Engineer: The target is lipoate--protein ligase from Methanosarcinales, possibly just one domain of it.

Target sequence: MSRRIGLYKSRGGLIRCEVTLDRDRIRDIILSGDFFLYPEDALIHVTDALYGLSIRSREALVRAIENVYAEYGIISPGCEPADFVSAIRDAIKEENEGVTGEWMSGV

Starting minibinder: GEELIEIEEVFKKDGLREGEEKMVEKYKKIEKKYKNGYFEPMFAKEFYDPEEGEIYYKFRLILDINGKDPPISVEEFKERLKDFVEALLKKQ

Predicted structure:
Amino acid sequence: MSRRIGLYKSRGGLIRCEVTLDRDRIRDIILSGDFFLYPEDALIHVTDALYGLSIRSREALVRAIENVYAEYGIISPGCEPADFVSAIRDAIKEENEGVTGEWMSGV
Amino acid sequence: GEELIEIEEVFKKDGLREGEEKMVEKYKKIEKKYKNGYFEPMFAKEFYDPEEGEIYYKFRLILDINGKDPPISVEEFKERLKDFVEALLKKQ
Repeated sequence: MSRRIGLYKSRGGLIRCEVTLDRDRIRDIILSGDFFLYPEDALIHVTDALYGLSIRSREALVRAIENVYAEYGIISPGCEPADFVSAIRDAIKEENEGVTGEWMSGV
Repeated sequence: GEELIEIEEVFKKDGLREGEEKMVEKYKKIEKKYKNGYFEPMFAKEFYDPEEGEIYYKFRLILDINGKDPPISVEEFKERLKDFVEALLKKQ
């Protein structure tokens, strides 16, 4: 599966997501953006909690991040766990289904 | 390389409000100088100095000046930093 990119504008900044799926499960994920974050390793904990999870349930993804926030005391004003999931869902949405391999005629 | 600009400062917890102002002034200079950029998340590291009995925060922000998006405005940076400092002060 190729890398998918999603964006979501939270109150605290732009969240960028790069995700690779194995079927419907997260194989690899990178989160970045122009938001403020404490502690310095918070995103490592968030991405660790997301590996292997199914993308089928928005609430399960949100819950996983909420649990990490609570466990590590994460502070990210204006960025909520649901906002990161919105970026993930943007990366995997099917609105690009009109772009196919048949779009190859130009060189 | 020359493609990354780093803002790094260390402030006592008692001095975070003054630190906020210093960070904004540094950002103003960078925002004036560079037209494009994309930030990595800015984070703070808490540490304790037992000899002085003081808590410090180390702030670090990295701007990729070859990014394809314009940097956020000084006003937006100030607002986000203010919210962050307030949250750090409330944690204890």

Analyst: All structures and binding effects here are model predictions, so experiments might show something different.

Engineer: Consider E to K at binder position 2 with K to E at position 45. E2, in a loop, has no steady target contact, while K45, in strand 2, rests against target E40. Does the pair raise, lower, or preserve binding?

Analyst: It raises predicted binding, and this design becomes the reference. K2 also has no steady contact. E45 hydrogen-bonds to the backbone of target E40, which may outweigh bringing like charges together, but neither substitution is isolated here.

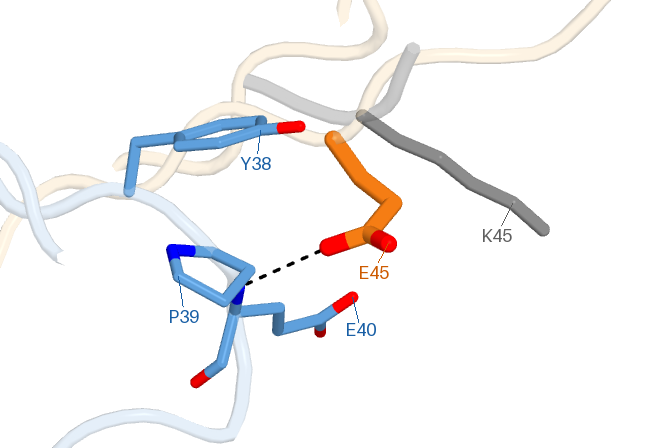
K to E at position 45 beside target Y38, P39 and E40, with the old side chain gray, the new one orange and target residues blue. Dashes in these pictures mark polar contacts in a single prediction; the text counts only contacts that most of the models share.

Engineer: F77, in binder helix 2, packs against target F36. Does F to Y at position 77 enhance affinity over the reference?

Analyst: No, predicted affinity is comparable, so the reference stays. Y77 still meets F36, suggesting that either ring serves. Elsewhere, binder E46 gains contact with target Y38, and binder R80 loses its hydrogen bond to the target's D34 backbone.

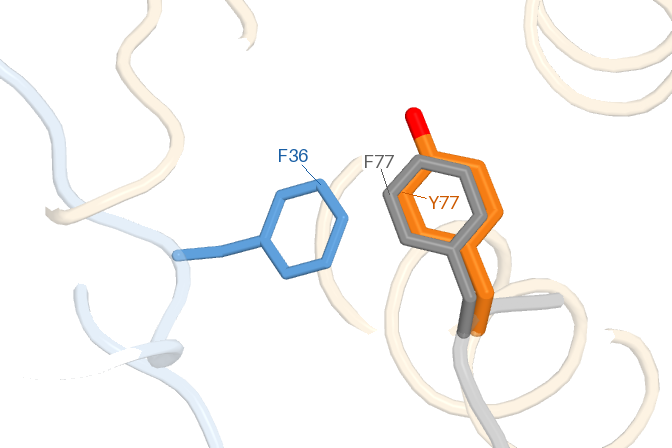
F to Y at position 77, with target F36.

Engineer: Imagine changing only L to F at position 88, where the helix 2 leucine touches target Y38. How would affinity compare?

Analyst: It is predicted to be far lower than the reference. F88 still touches Y38, but binder F43 loses contact with target L37, and binder A44 loses its backbone hydrogen bond to that residue. The bulkier ring may push the neighboring strand out of place.

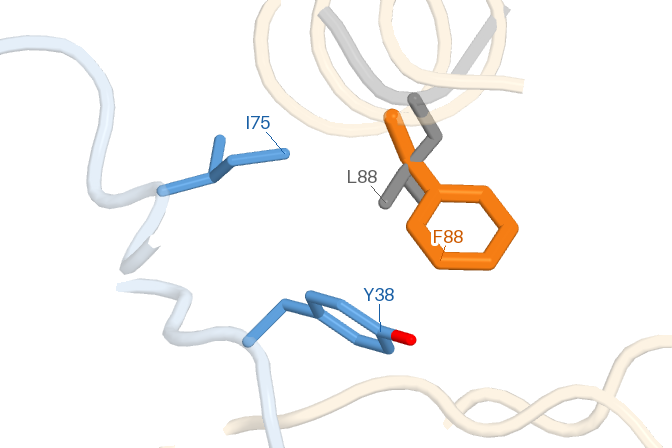
L to F at position 88, with target Y38 and I75.

Engineer: Consider K to A at position 2, where the lysine has no steady partner on the target. What happens to binding?

Analyst: Predicted binding is preserved, and K2 stays. Alanine makes no steady contact either, though binder E46 picks up target Y38. The positive charge seems dispensable, which points tentatively to position 45 as the source of the earlier gain.

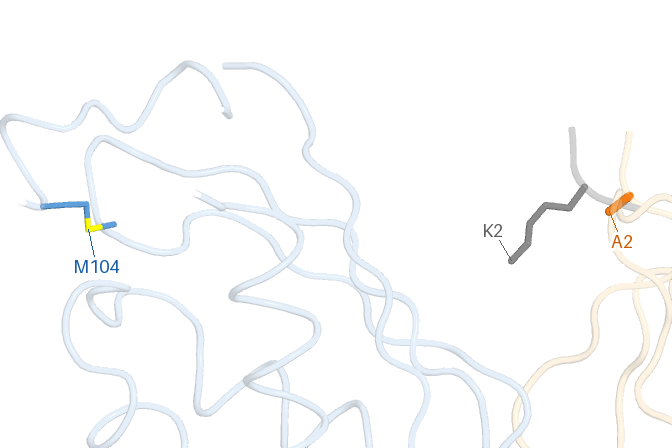
K to A at position 2, with target M104.

Engineer: Binder loop residue E40 only grazes target S32 and G33. R80, in helix 2, packs against target G12 and F36 and holds D34 through a salt bridge and a hydrogen bond to its backbone. Does E to Q at position 40 with R to V at position 80 enhance affinity?

Analyst: No, predicted affinity is greatly diminished, and there is no reliable bound arrangement to inspect. Valine lacks arginine's reach, charge and side-chain hydrogen bonding, so position 80 is the likelier cause, though the substitutions come together.

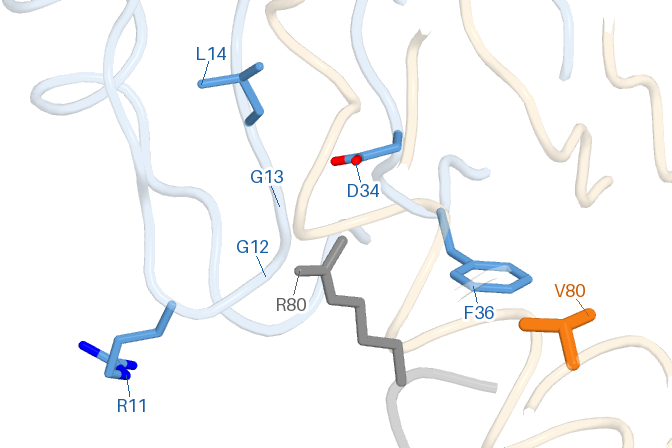
R to V at position 80, overlaid on the reference pose near target G12, D34 and F36.

Engineer: Imagine the reference with only F to T at position 43. That strand 2 phenylalanine lies against target L37 and E40. How does affinity compare?

Analyst: Predicted affinity is higher, and this becomes the reference, carrying K2, T43 and E45. T43 touches E40 but not L37, while binder A44 gains a backbone hydrogen bond with target E40. Threonine is small and suits strands, so it may let the backbones pair more closely.

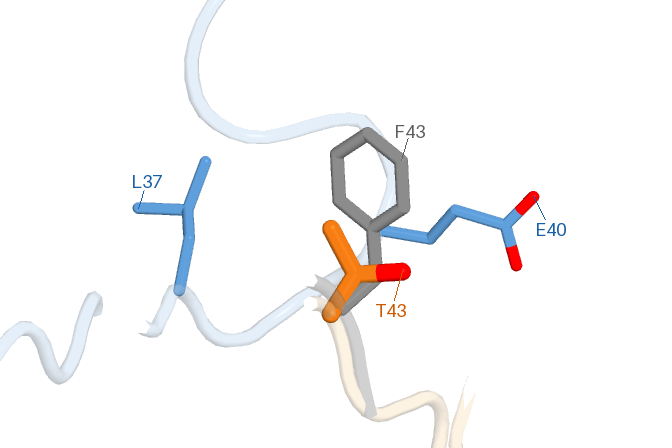
F to T at position 43, with target L37 and E40.

Engineer: Consider K to N at position 58. This lysine, in binder strand 3, forms a salt bridge with target E40. Does binding rise, fall, or hold?

Analyst: It falls sharply in the prediction. N58 has no steady target contact, and the binder shifts. A44 loses its backbone bonds to target L37 and E40, and E45 stops packing against E40. New contacts with target G33, F36 and L37 apparently cannot compensate. The long, positive side chain probably helps keep the strand aligned.

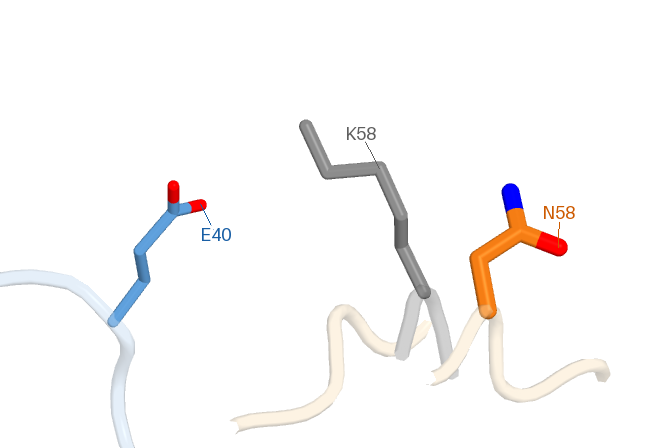
K to N at position 58, with target E40.

Engineer: Binder loop residue F39 leans on target D34. R80 pairs with that aspartate, packs against G12 and F36, and hydrogen-bonds to the G12 and D34 backbones. Does F to E at position 39 with R to Y at position 80 improve affinity?

Analyst: No, computed affinity is much weaker, and the binder has no dependable placement. The pair removes a positive charge beside D34 and adds a negative one, so either could hurt. Both designs replacing R80 fare badly, but neither changes it alone.

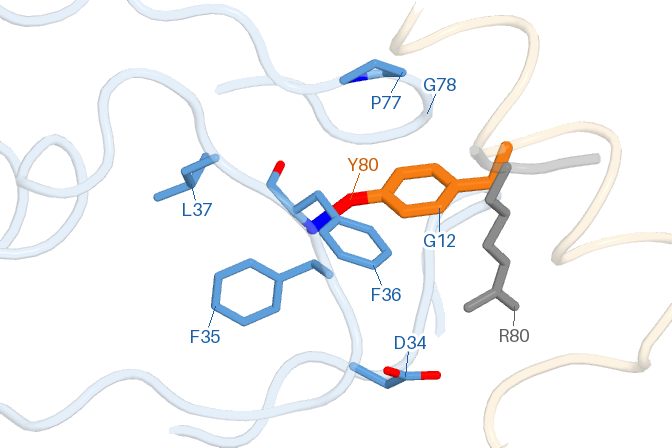
R to Y at position 80, with target G12, D34, F36 and P77.

Engineer: Imagine only L to F at position 81, another helix 2 residue touching target F36. Where would affinity stand?

Analyst: Predicted affinity is roughly unchanged, so L81 stays. F81 keeps the F36 contact, while binder D83 loses target P77. There seems to be room for a ring here, but no reward for it.

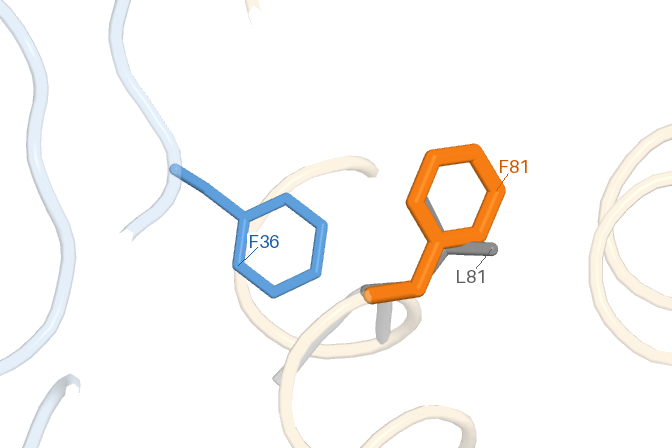
L to F at position 81, with target F36.

Engineer: Consider E to V at position 45 with R to I at position 60. Binder E45 packs against target E40 and bonds to its backbone, close to the negative charges of E40 and D41. R60, in strand 3, forms a salt bridge with E40. What happens to binding?

Analyst: It is preserved in the prediction, and the reference stands. V45 still touches E40, while I60 has no steady contact. Binder A44 loses its backbone bonds, but T43 bonds to the target's L37 backbone and I72 meets target D34. Relief from repulsion may offset the lost salt bridge, though the pair leaves that unresolved.

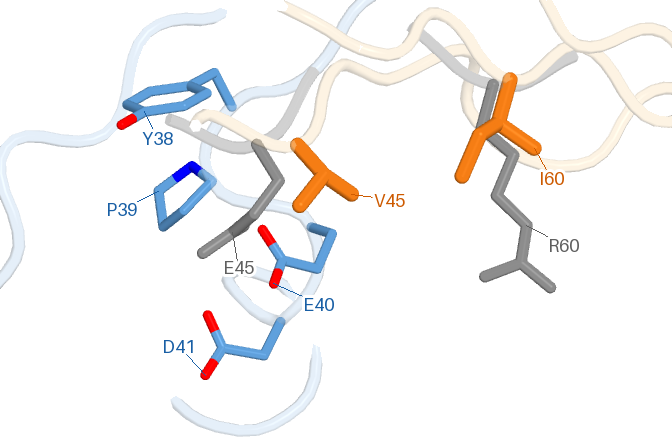
E to V at position 45 and R to I at position 60, with target Y38, P39, E40 and D41.

Engineer: Does F to M at position 39, where the binder's ring rests on target D34, enhance affinity?

Analyst: No, it is predicted to be comparable, and F39 stays. Methionine maintains the D34 contact, and binder P41 gains target G33. An aromatic ring appears unnecessary here.

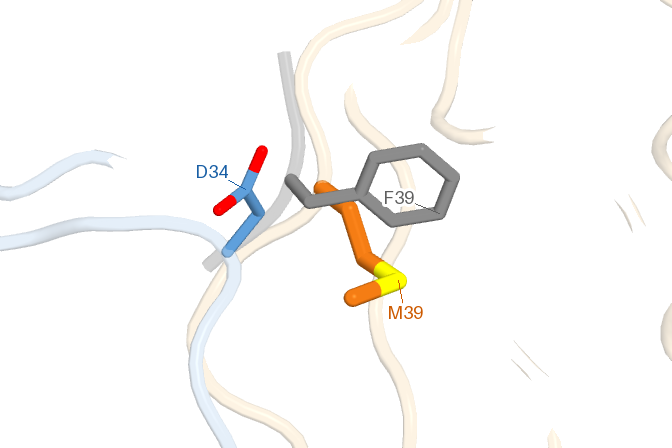
F to M at position 39, with target D34.

Engineer: Imagine only P to F at position 41. This binder loop proline sits against target F35 and L37. How would affinity compare?

Analyst: Modelled affinity is far below the reference, with no trustworthy pose. Proline is compact and restrains the loop just before binder M42, whose backbone pairs with target F35 and L37. Phenylalanine may crowd the site, loosen the loop, or both.

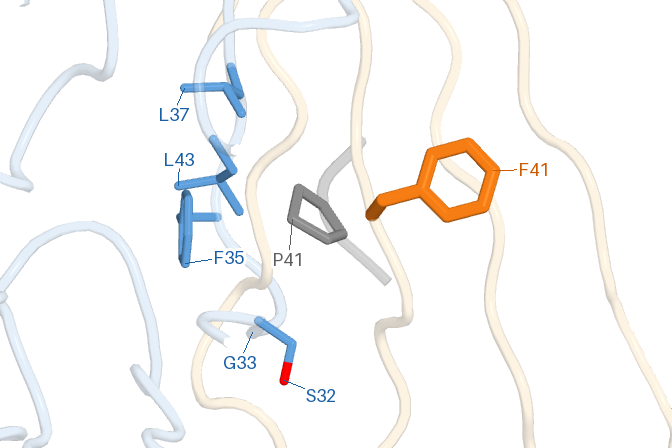
P to F at position 41, overlaid on the reference pose near target G33, F35 and L37.

Engineer: Consider F to W at position 84. From binder helix 2, F84 contacts target F36, L37, Y38, I75 and P77. Does this raise, lower, or preserve binding?

Analyst: It lowers predicted binding substantially. W84 keeps F36, L37 and P77 but loses Y38 and I75, and binder D83 loses P77. Tryptophan is probably too bulky to settle into this hydrophobic patch.

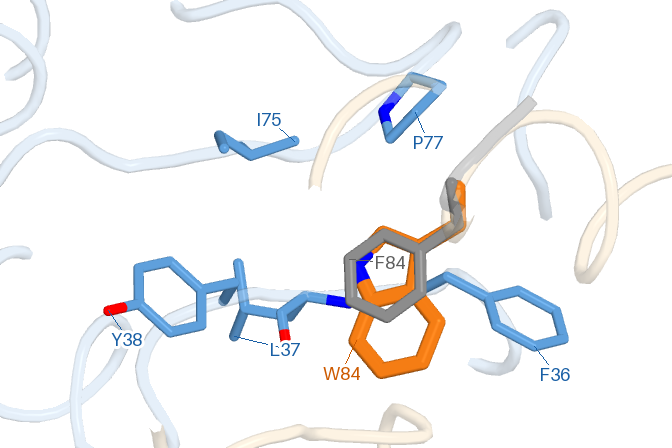
F to W at position 84, with target F36, L37, Y38, I75 and P77.

Engineer: Does F to Y at position 84, adding a hydroxyl to the ring in that same patch, enhance affinity?

Analyst: No, predicted affinity is diminished, though less severely than with tryptophan. Y84 loses I75 and hydrogen-bonds to the backbone of target L37, while binder A44 loses its own bond to L37. The hydroxyl may compete with the strand pairing, so a new hydrogen bond need not be a gain.

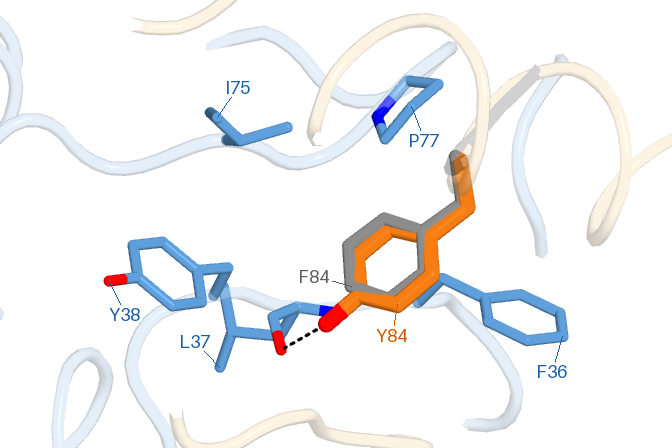
F to Y at position 84, with target F36, L37, Y38, I75 and P77.

Engineer: Imagine F to Y at position 39 with K to R at position 58. The original residues provide packing on target D34 and a salt bridge to target E40, respectively. How does affinity compare?

Analyst: Computed affinity is about the same, so neither is carried forward. Y39 still meets D34, and R58 keeps the salt bridge. Set beside asparagine, this suggests that position 58 needs reach and positive charge rather than lysine specifically.

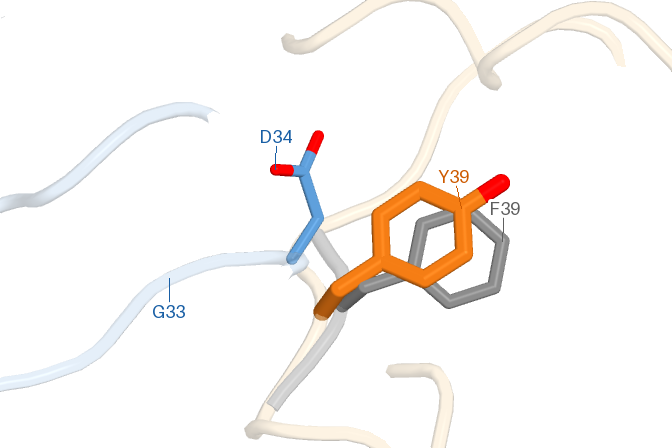
F to Y at position 39, with target G33 and D34.

Engineer: Consider A to L at position 44 with F to L at position 84. Binder A44 pairs its backbone with target L37 and E40, and F84 fills the patch of F36, L37, Y38, I75 and P77. What happens to binding?

Analyst: Predicted binding drops steeply. L44 keeps the L37 bond and touches target Y38, but loses the E40 bond. L84 loses L37 and Y38, and binder K91 also loses Y38. Crowding at 44 and underfilling at 84 are both plausible, and cannot be separated here.

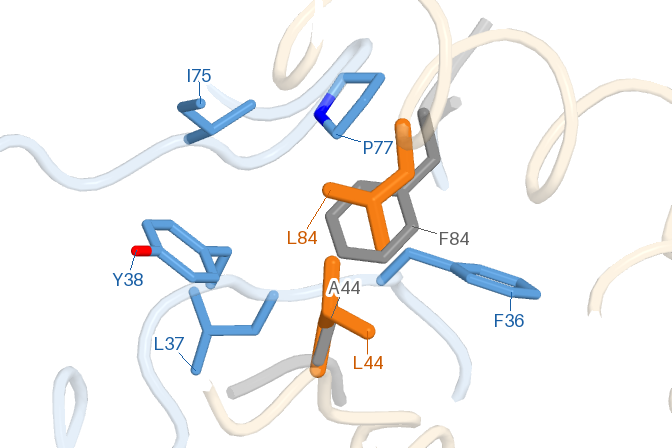
A to L at position 44 and F to L at position 84, with target F36, L37, Y38, I75 and P77.

Engineer: Which design is best overall?

Analyst: The reference combining E to K at position 2, F to T at position 43 and K to E at position 45. It is predicted to bind far better than the start, with a confidently modelled interface.

Final sequence: GKELIEIEEVFKKDGLREGEEKMVEKYKKIEKKYKNGYFEPMTAEEFYDPEEGEIYYKFRLILDINGKDPPISVEEFKERLKDFVEALLKKQ

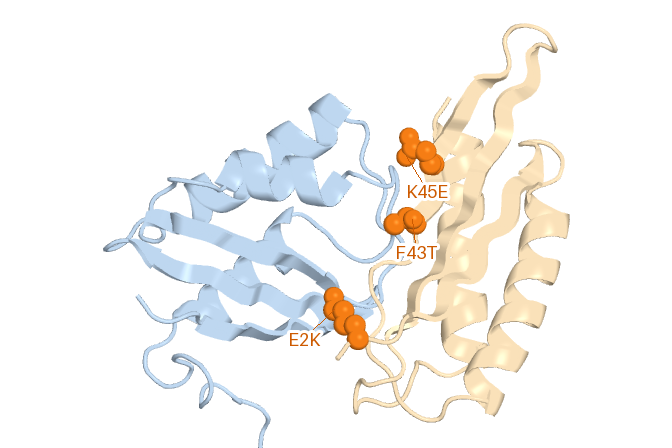
The final complex, with the target pale blue, the binder pale orange and side chains that differ from the start as orange spheres.

Engineer: What does this target want from a binder?

Analyst: The predictions favor backbone pairing from binder M42 and A44 to target F35, L37 and E40, supported by proline at 41 and threonine rather than phenylalanine at 43. They favor phenylalanine at 84 in the hydrophobic patch, leucine at 88 against target Y38, and a long, positive side chain at 58 facing target E40. Arginine at 80, holding target D34, and alanine at 44 look worth keeping, although both change only in paired substitutions.

Positions 2, 39, 77 and 81 tolerate the single substitutions tried, and 45 and 60 tolerate a joint change. The predictions argue against larger rings at 41, 84 or 88, a hydroxyl on the ring at 84, and a short, neutral residue at 58.